An aspartate on a helix of the target, a bacterial HTH arsR-type domain-containing protein, lies where the starting nanobody's N terminus, CDR1 and CDR3 converge. All structures and binding outcomes here are computed predictions, with no affinity measurements behind them.

Target sequence: MRAFDVLGDPVRRRILELLAEGERTSGAVTEVITAEFGISQPAVSQHLRVLRDTGFATVRAEGTRRLYAVDAAPLREVDAWLDRFRTR

Starting nanobody: QVQLQESGGGLVQAGGSLRLSCAASGRTNSRYAFGWFRQAPGKEREFVATIDWDGGNTYYTDSVKGRFTISRDNAKNTVYLQMNSLKPDDTAVYYCAAKFRFLTSISNERGYIYWGQGTQVTVSS

Predicted starting complex, target first:
């Protein structure tokens, strides 16, 4: 899935903004997203799966917790595209 | 996008100084911040210092505060790390890296989207 297809979803953009502030558990992400968007917990979980599968987020186990973090690698595609619109 | 190339590493005696350079080629702009990371043998890569491309804010890990200075030269598209009062514990491969400024965590290496190849710094006692 191309970076712009992933970022076209406002829920996924908001999740990435939260993760840009630091690592978060899936529960912490879910709490914010369900409150702000009114979507179900399974829907948030599916967004997290898309982010992980497309390389925008990594997950690590810490005991019984899953910690999500942003991975900037797919943002290279966005950065290259934005370069087309800069004078310098 | 930018490409990054480090230079200036080498062997230096404790108490000495080195200046590392990171040449940025490609399209530099204000949405980037640039930083230095280092990796000592047998250790995880760690944050050293970062500077916003527009030259405003600098940040340092505690162990280098007062000894290292990050700076930049916009005309040369180059970021520098001036390392003074070097200690054997500063021995590492030093990497230049770039991230988007909107990623507020400066010490998380996963937020850095462009990396150089690294330059070795060895501080002998």
């Amino acid at each position: 899935m191309r970076a712009f297809d992933v970022l076209g979803d406002p829920v996924r953009r908001r999740i990435l903004e939260l993760l840009a502030e630091g690592e978060r558990t899936s529960g912490a992400v879910t709490e914010v997203i369900t409150a702000e968007f009114g979507i179900s917990q399974p829907a948030v979980s599916q967004h997290l799966r898309v982010l992980r599968d497309t390389g925008f987020a990594t997950v690590r186990a810490e005991g019984t917790r899953r910690l999500y973090a942003v991975d900037a690698a797919p943002l290279r595609e966005v950065d290259a595209w934005l370069d087309r619109f800069r004078t310098r | 996008q930018v490409q990054l190339q480090e230079s200036g590493g080498g062997l230096v005696q404790a108490g000495g100084s080195l200046r590392l350079s990171c040449a940025a080629s490609g399209r530099t702009n204000s949405r980037y911040a640039f930083g230095w990371f280092r990796q000592a043998p047998g250790k995880e890569r760690e944050f050293v210092a970062t500077i916003d491309w527009d030259g405003g804010n600098t940040y340092y890990t505690d162990s280098v505060k007062g000894r290292f200075t990050i700076s930049r030269d916009n005309a040369k598209n180059t970021v520098y790390l001036q390392m003074n009062s070097l200690k054997p514990d500063d021995t590492a491969v030093y990497y230049c890296a770039a991230k988007f400024r909107f990623l507020t965590s400066i010490s998380n290496e996963r937020g850095y989207i462009y990396w150089g190849q690294g330059t070795q710094v060895t501080v002998s006692s």

Numbering runs sequentially along each chain rather than following an antibody scheme. The aspartate, target Asp79, contacts nanobody Gln1, Arg31, Tyr32, Phe100 and Tyr114. CDR3 also reaches nonpolar target residues, including Ala20, Val70, Ala72 and Leu75. Each mutant is made from and compared with the working design, initially the starting nanobody.

The first mutant combines T28E in CDR1 with Y114Q in CDR3. Thr28 has no stable target contact, while Tyr114 lies against target Arg76 and hydrogen-bonds to Asp79. The mutant underperforms in silico and yields no reliable pose. Losing the aromatic ring is a plausible cause, although the added negative charge may also matter.

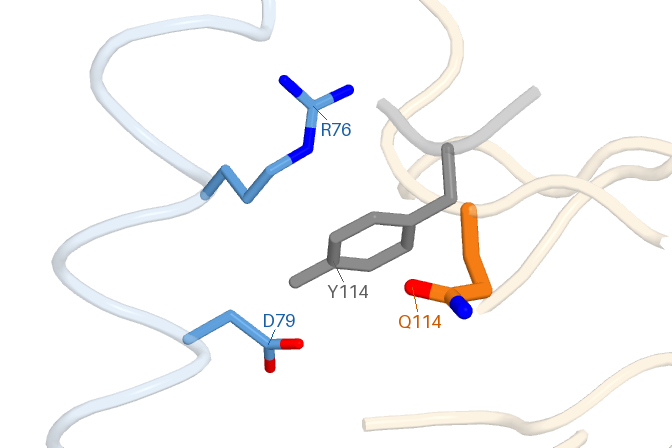
Y114Q is shown beside target Arg76 and Asp79, with the old side chain gray, the new one orange and target residues blue. Each close-up shows one of several predicted models, with close polar atoms joined by dashes; some don't hold up in repeat predictions, and the text doesn't count them.

S30R and I113R each introduce an arginine. Ser30 has no regular partner; Ile113 rests on target Ala72 and hydrogen-bonds through its backbone to Arg76. The pair is predicted to weaken binding. The complex is too uncertain to assign contacts, but a positive charge near target Arg76 could be unfavorable.

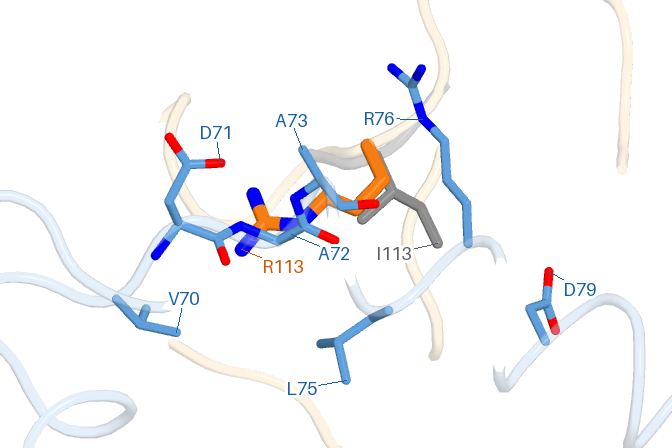
I113R is overlaid on the working design's pose near target Ala72, Leu75 and Arg76.

F102G, L103F and I113F all fall in CDR3, where Phe102 grazes target Leu75, Leu103 contacts Ala20 and Val70, and Ile113 meets Ala72 and Arg76. The modelled interaction gets weaker, with no dependable binding geometry. A flexible glycine and two new rings may reshape the loop, but their effects cannot be separated.

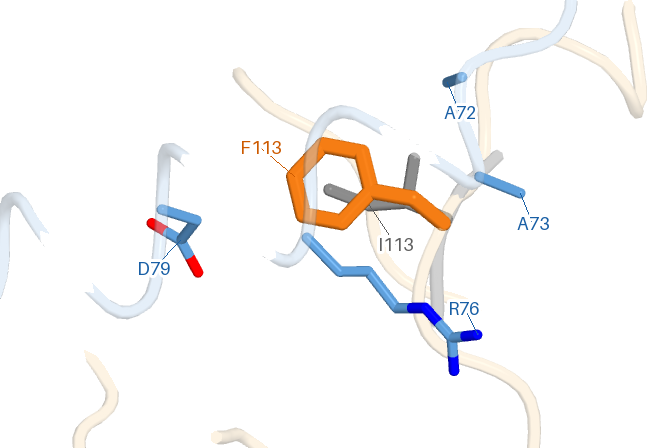
I113F is shown with target Ala72, Ala73, Arg76 and Asp79.

Y32W replaces a CDR1 tyrosine that hydrogen-bonds to target Asp79, and L103R replaces the leucine against target Ala20 and Val70. This mutant is expected to be a weaker binder, and its placement is uncertain. Removing the hydroxyl or putting a charge on a nonpolar patch could each account for the decline.

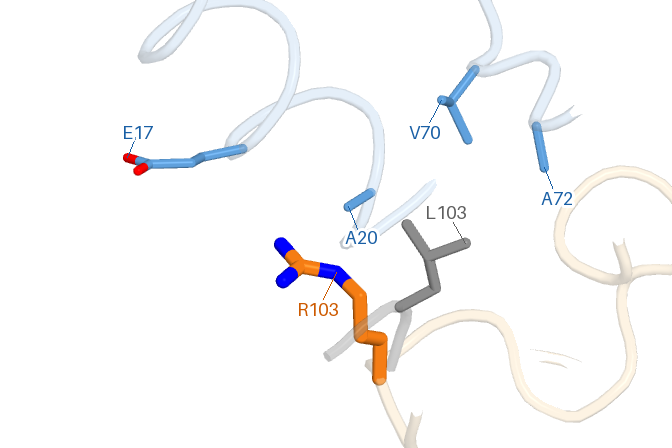
L103R is overlaid on the working design's pose near target Glu17, Ala20 and Val70.

Y32R, F100Q and S105V come together. Tyr32 bonds to target Asp79, Phe100 covers Leu75 and Asp79, and Ser105 in CDR3 only brushes Ala20. The combination underperforms in silico and gives no trustworthy pose. Trading two aromatic rings for flexible polar side chains may cost packing around Asp79.

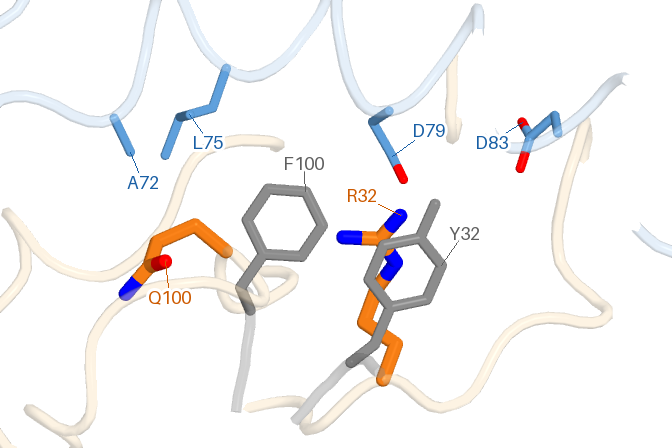
Y32R and F100Q are overlaid on the working design's pose near target Leu75, Asp79 and Asp83.

T28S and G55D alter CDR1 and CDR2 residues that lack persistent target contacts. Predicted binding is essentially unchanged, and the starting nanobody remains the working design. Ser28 now touches target Arg86 while nanobody Asn29 stops doing so, a trade that may cancel out. Nanobody Asp55 finds no steady partner.

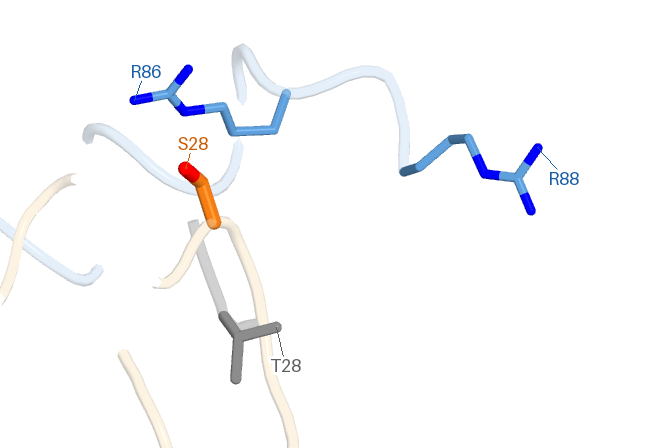
T28S is shown with target Arg86 and Arg88.

The next mutant carries T28D, T104Y and I113Y. Thr28 is unengaged, Thr104 in CDR3 hydrogen-bonds to the backbone of target Ala20, and Ile113 contacts Ala72 and Arg76. These edits are predicted to weaken binding. With no reliable pose to inspect, a lost hydrogen bond, crowding by the tyrosines and the new charge all remain possible causes.

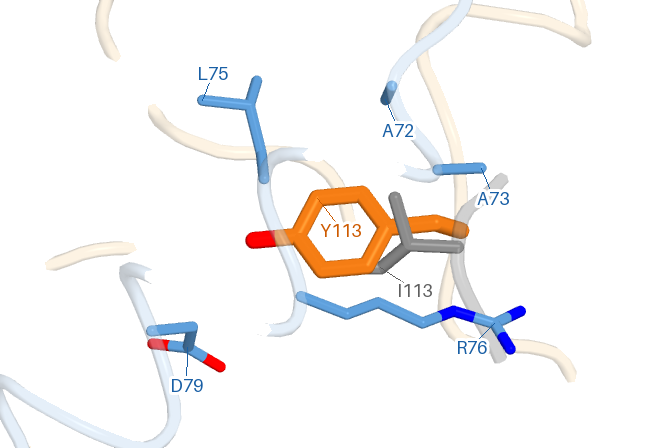
I113Y is shown among target Ala72, Leu75, Arg76 and Asp79.

T28S returns alongside F100L and G111L. Thr28 has no steady partner, Phe100 lies on target Leu75 and Asp79, and Gly111 in CDR3 scarcely reaches Ala72. The mutant outperforms the working design in silico, and all three edits are carried forward. Leu111 packs against target Ala20 and Val70, Leu100 keeps the Leu75 contact, and Ser28 grazes Arg86. Nanobody Arg110 gains packing on target Ala69 and Val70 and a hydrogen bond to Thr58, while nanobody Leu103 leaves Ala20. Better coverage of the nonpolar patch is a likely contributor, though no edit is isolated.

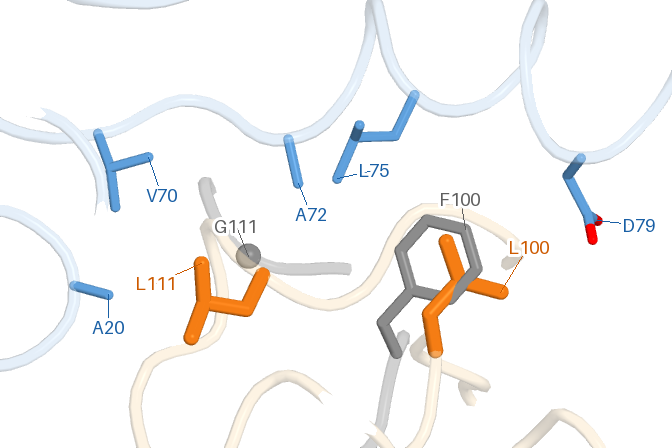
F100L and G111L are shown with target Ala20, Val70, Leu75 and Asp79.

S28D and S105D replace serines that lightly touch target Arg86 and Ala20, respectively. The modelled interaction gets weaker. Neither aspartate holds a target contact, and although nanobody Arg110 gains a salt bridge to target Asp71, it loses Ala69 and Val70. Nanobody Leu111 also leaves Ala20. Carboxylates are costly to shield from water and may unsettle this packing.

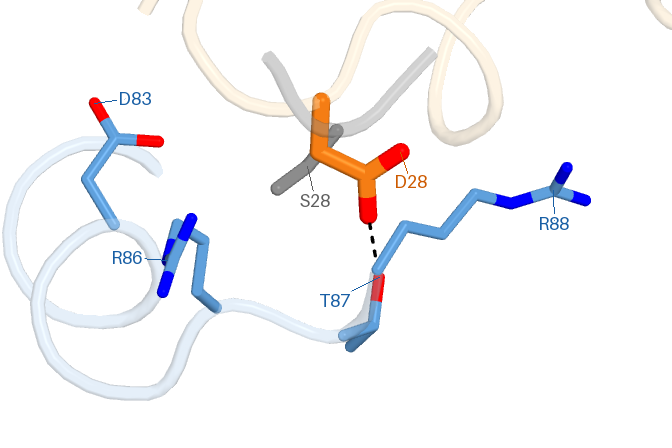
S28D is shown near target Asp83, Arg86 and Arg88.

S105V and I106V change neighboring CDR3 residues: Ser105 skims target Ala20, and Ile106 has no lasting contact. The pair is predicted to strengthen binding and joins the working design. Val105 now packs against Ala20, while Val106 remains unengaged. A small hydrophobic side chain plausibly suits the alanine's methyl group, although Val106 could help indirectly. The earlier decline with S105V may therefore reflect its companion edits.

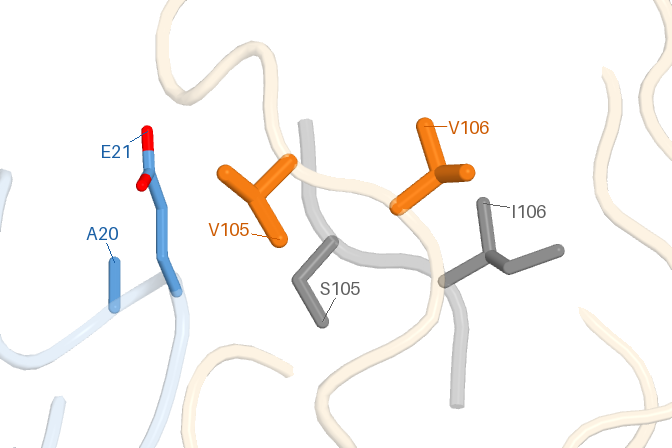
S105V and I106V are shown with target Ala20 and Glu21.

R31Q and Y114G both alter partners of target Asp79. Arg31 in CDR1 forms salt bridges to Asp79 and Asp83, bonds to the Asp79 backbone and touches Leu82, while Tyr114 spans Arg76 and Asp79. The mutant is expected to be a far weaker binder and has no well-defined pose. Removing both charge pairing and aromatic packing probably dismantles the network around Asp79.

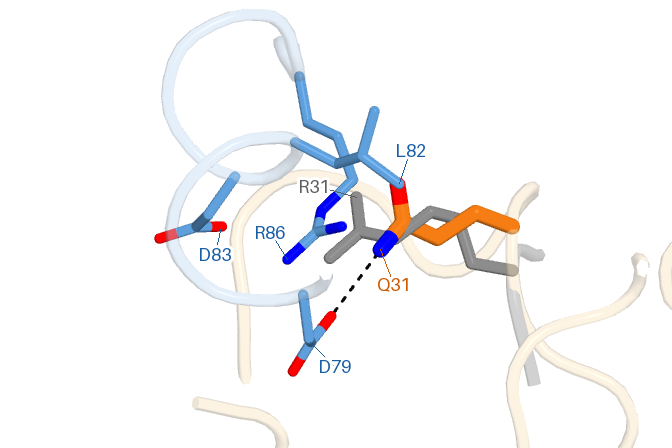
R31Q is shown with target Asp79, Leu82, Asp83 and Arg86.

D52Y changes a CDR2 residue without stable target contacts, and L103F changes a leucine that now only brushes target Leu75. The modelled interaction gets stronger, and both edits are kept. Phe103 packs against target Leu16, Ala20 and Leu75, and nanobody Phe102 gains contact with target Arg13. The larger ring appears to bridge nonpolar residues on separate helices, though Tyr52, which stays off the target, may contribute indirectly. L103F earlier appeared in a mutant predicted to be weaker, so the surrounding loop probably matters.

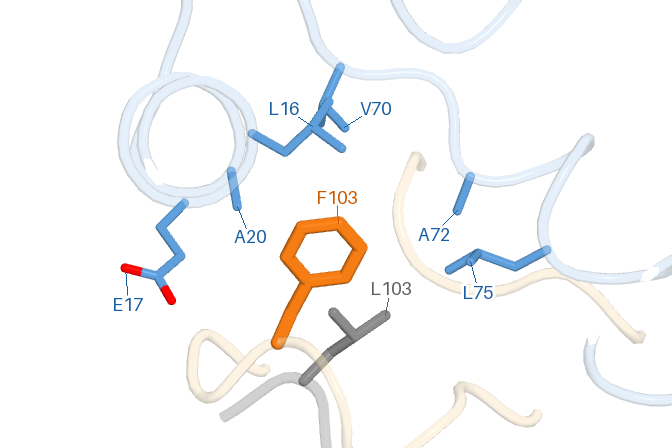
L103F is shown among target Leu16, Ala20, Val70 and Leu75.

R27Y, L100S and N108L follow. In the working design, CDR1 Arg27 lies against target Arg86, Leu100 contacts Leu75 and Asp79, and CDR3 Asn108 hydrogen-bonds to the Ala20 backbone. The mutant underperforms by a wide margin in silico. Tyr27 contacts target Asp83 and bonds to Arg86, and Leu108 rests on Ala20, but Ser100 hardly reaches Leu75. Nanobody Gln1 and Arg31 each lose a hydrogen bond to Asp79. The lost packing and hydrogen bonds seem to outweigh the gains.

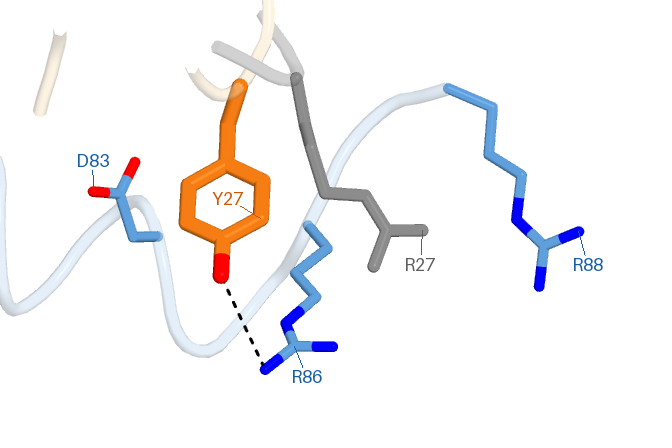
R27Y is shown with target Asp83, Arg86 and Arg88.

R27L and N108R again replace the arginine against target Arg86 and the asparagine bonded to Ala20, this time retaining Leu100. The pair is predicted to weaken binding sharply. Leu27 has no steady partner, Arg108 touches target Gly22, and the same Gln1 and Arg31 hydrogen bonds disappear. Together, these two mutants suggest that Arg27, Asn108 or both help seat the nanobody against Asp79.

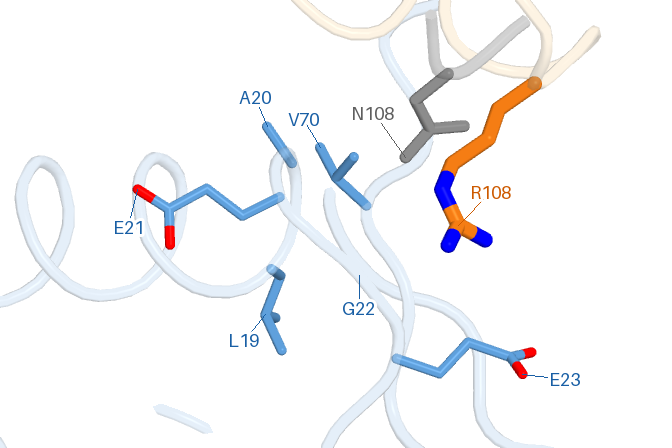
N108R is shown near target Ala20, Glu21, Gly22 and Glu23.

L111D puts a carboxylate in place of the leucine on target Ala20 and Val70, while Y114F removes the hydroxyl from the tyrosine that contacts Arg76 and bonds to Asp79. The modelled interaction gets much weaker, and no credible pose emerges. Charge on the nonpolar patch and loss of the hydrogen bond are both plausible causes.

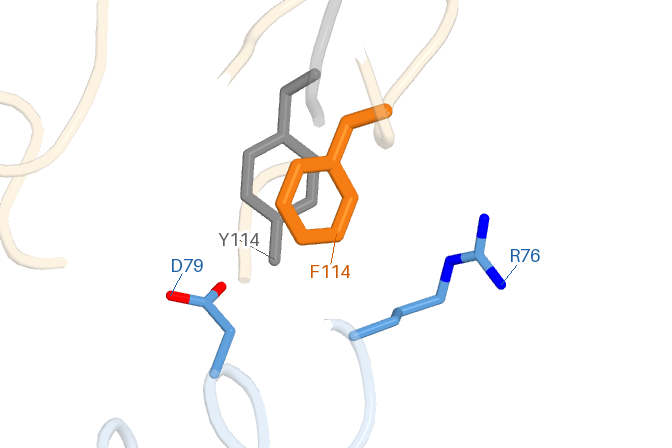
Y114F is shown beside target Arg76 and Asp79.

L111D is next paired with I113V. Leu111 covers target Ala20 and Val70, and Ile113 contacts Ala72, Leu75 and Arg76. This mutant is also expected to be a far weaker binder. Asp111 only grazes target Val70 and Ala72, Val113 lacks the Leu75 contact and the backbone bond to Arg76, and nanobody Leu100 loses Leu75 too. Two large declines sharing L111D point to a need for nonpolar bulk there, although neither tests it alone.

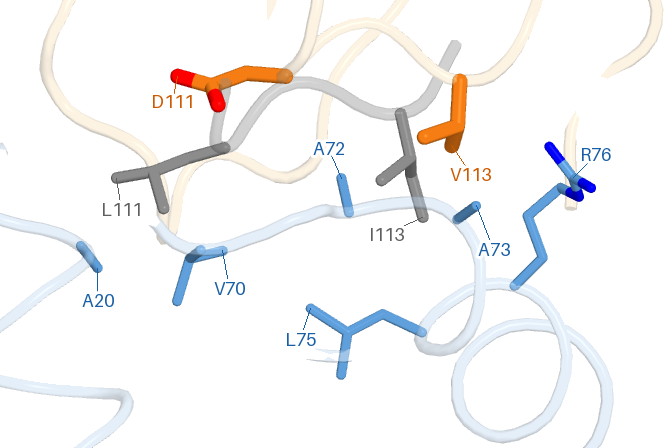
I113V and L111D are shown with target Ala20, Val70, Ala72, Leu75 and Arg76.

V105A trims a valine now resting on target Glu21, and Y114W enlarges the ring that meets Arg76 and Asp79. The mutant underperforms in silico. Ala105 makes only glancing contact with target Ala20, while Trp114 touches Asp79 without the hydrogen bond or the Arg76 contact. Nanobody Gln1 loses its bonds to target Asp79 and Asp83. The indole may fit poorly here, and the smaller alanine may add to the loss.

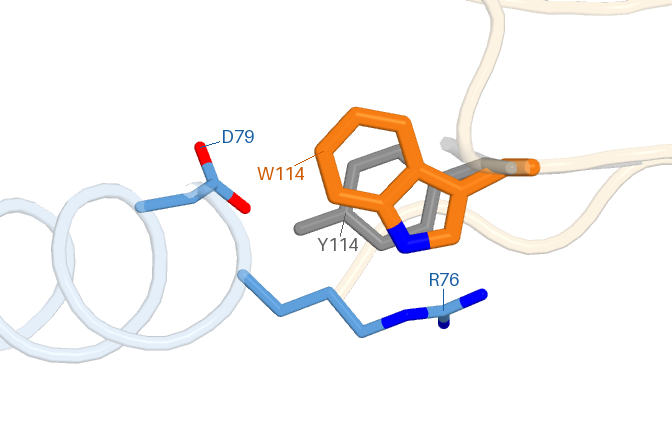
Y114W is shown beside target Arg76 and Asp79.

The best design overall carries T28S, D52Y, F100L, L103F, S105V, I106V and G111L. It is expected to be a far stronger binder than the starting nanobody, and its interface is modelled with confidence.

Final nanobody: QVQLQESGGGLVQAGGSLRLSCAASGRSNSRYAFGWFRQAPGKEREFVATIYWDGGNTYYTDSVKGRFTISRDNAKNTVYLQMNSLKPDDTAVYYCAAKLRFFTVVSNERLYIYWGQGTQVTVSS

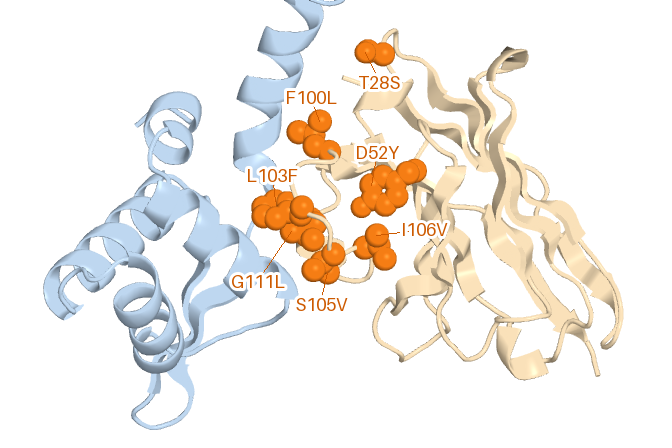
The final complex shows the target in pale blue and the nanobody in pale orange, with side chains that differ from the start as orange spheres.

Against this target, the predictions favor a polar network around Asp79 and Asp83 beside hydrophobic coverage of Leu16, Ala20, Val70, Ala72 and Leu75. On the nanobody, the polar side calls for a positive charge at Arg31 and hydroxyl-bearing rings at Tyr32 and Tyr114, supported by the Gln1 backbone. The nonpolar side calls for aliphatic residues at Leu100, Val105, Leu111 and Ile113, and an aromatic ring at Phe103. Arg27 and the hydrogen-bonding Asn108 are best retained at the edges.

Because every mutant combines edits, these positional preferences are inferences. Within that limit, the predictions favor avoiding charge at nanobody positions 103, 105 and 111, acidic residues at 28, polar residues at 100, larger side chains at 113, and any of the tested replacements for Arg31, Tyr32 or Tyr114.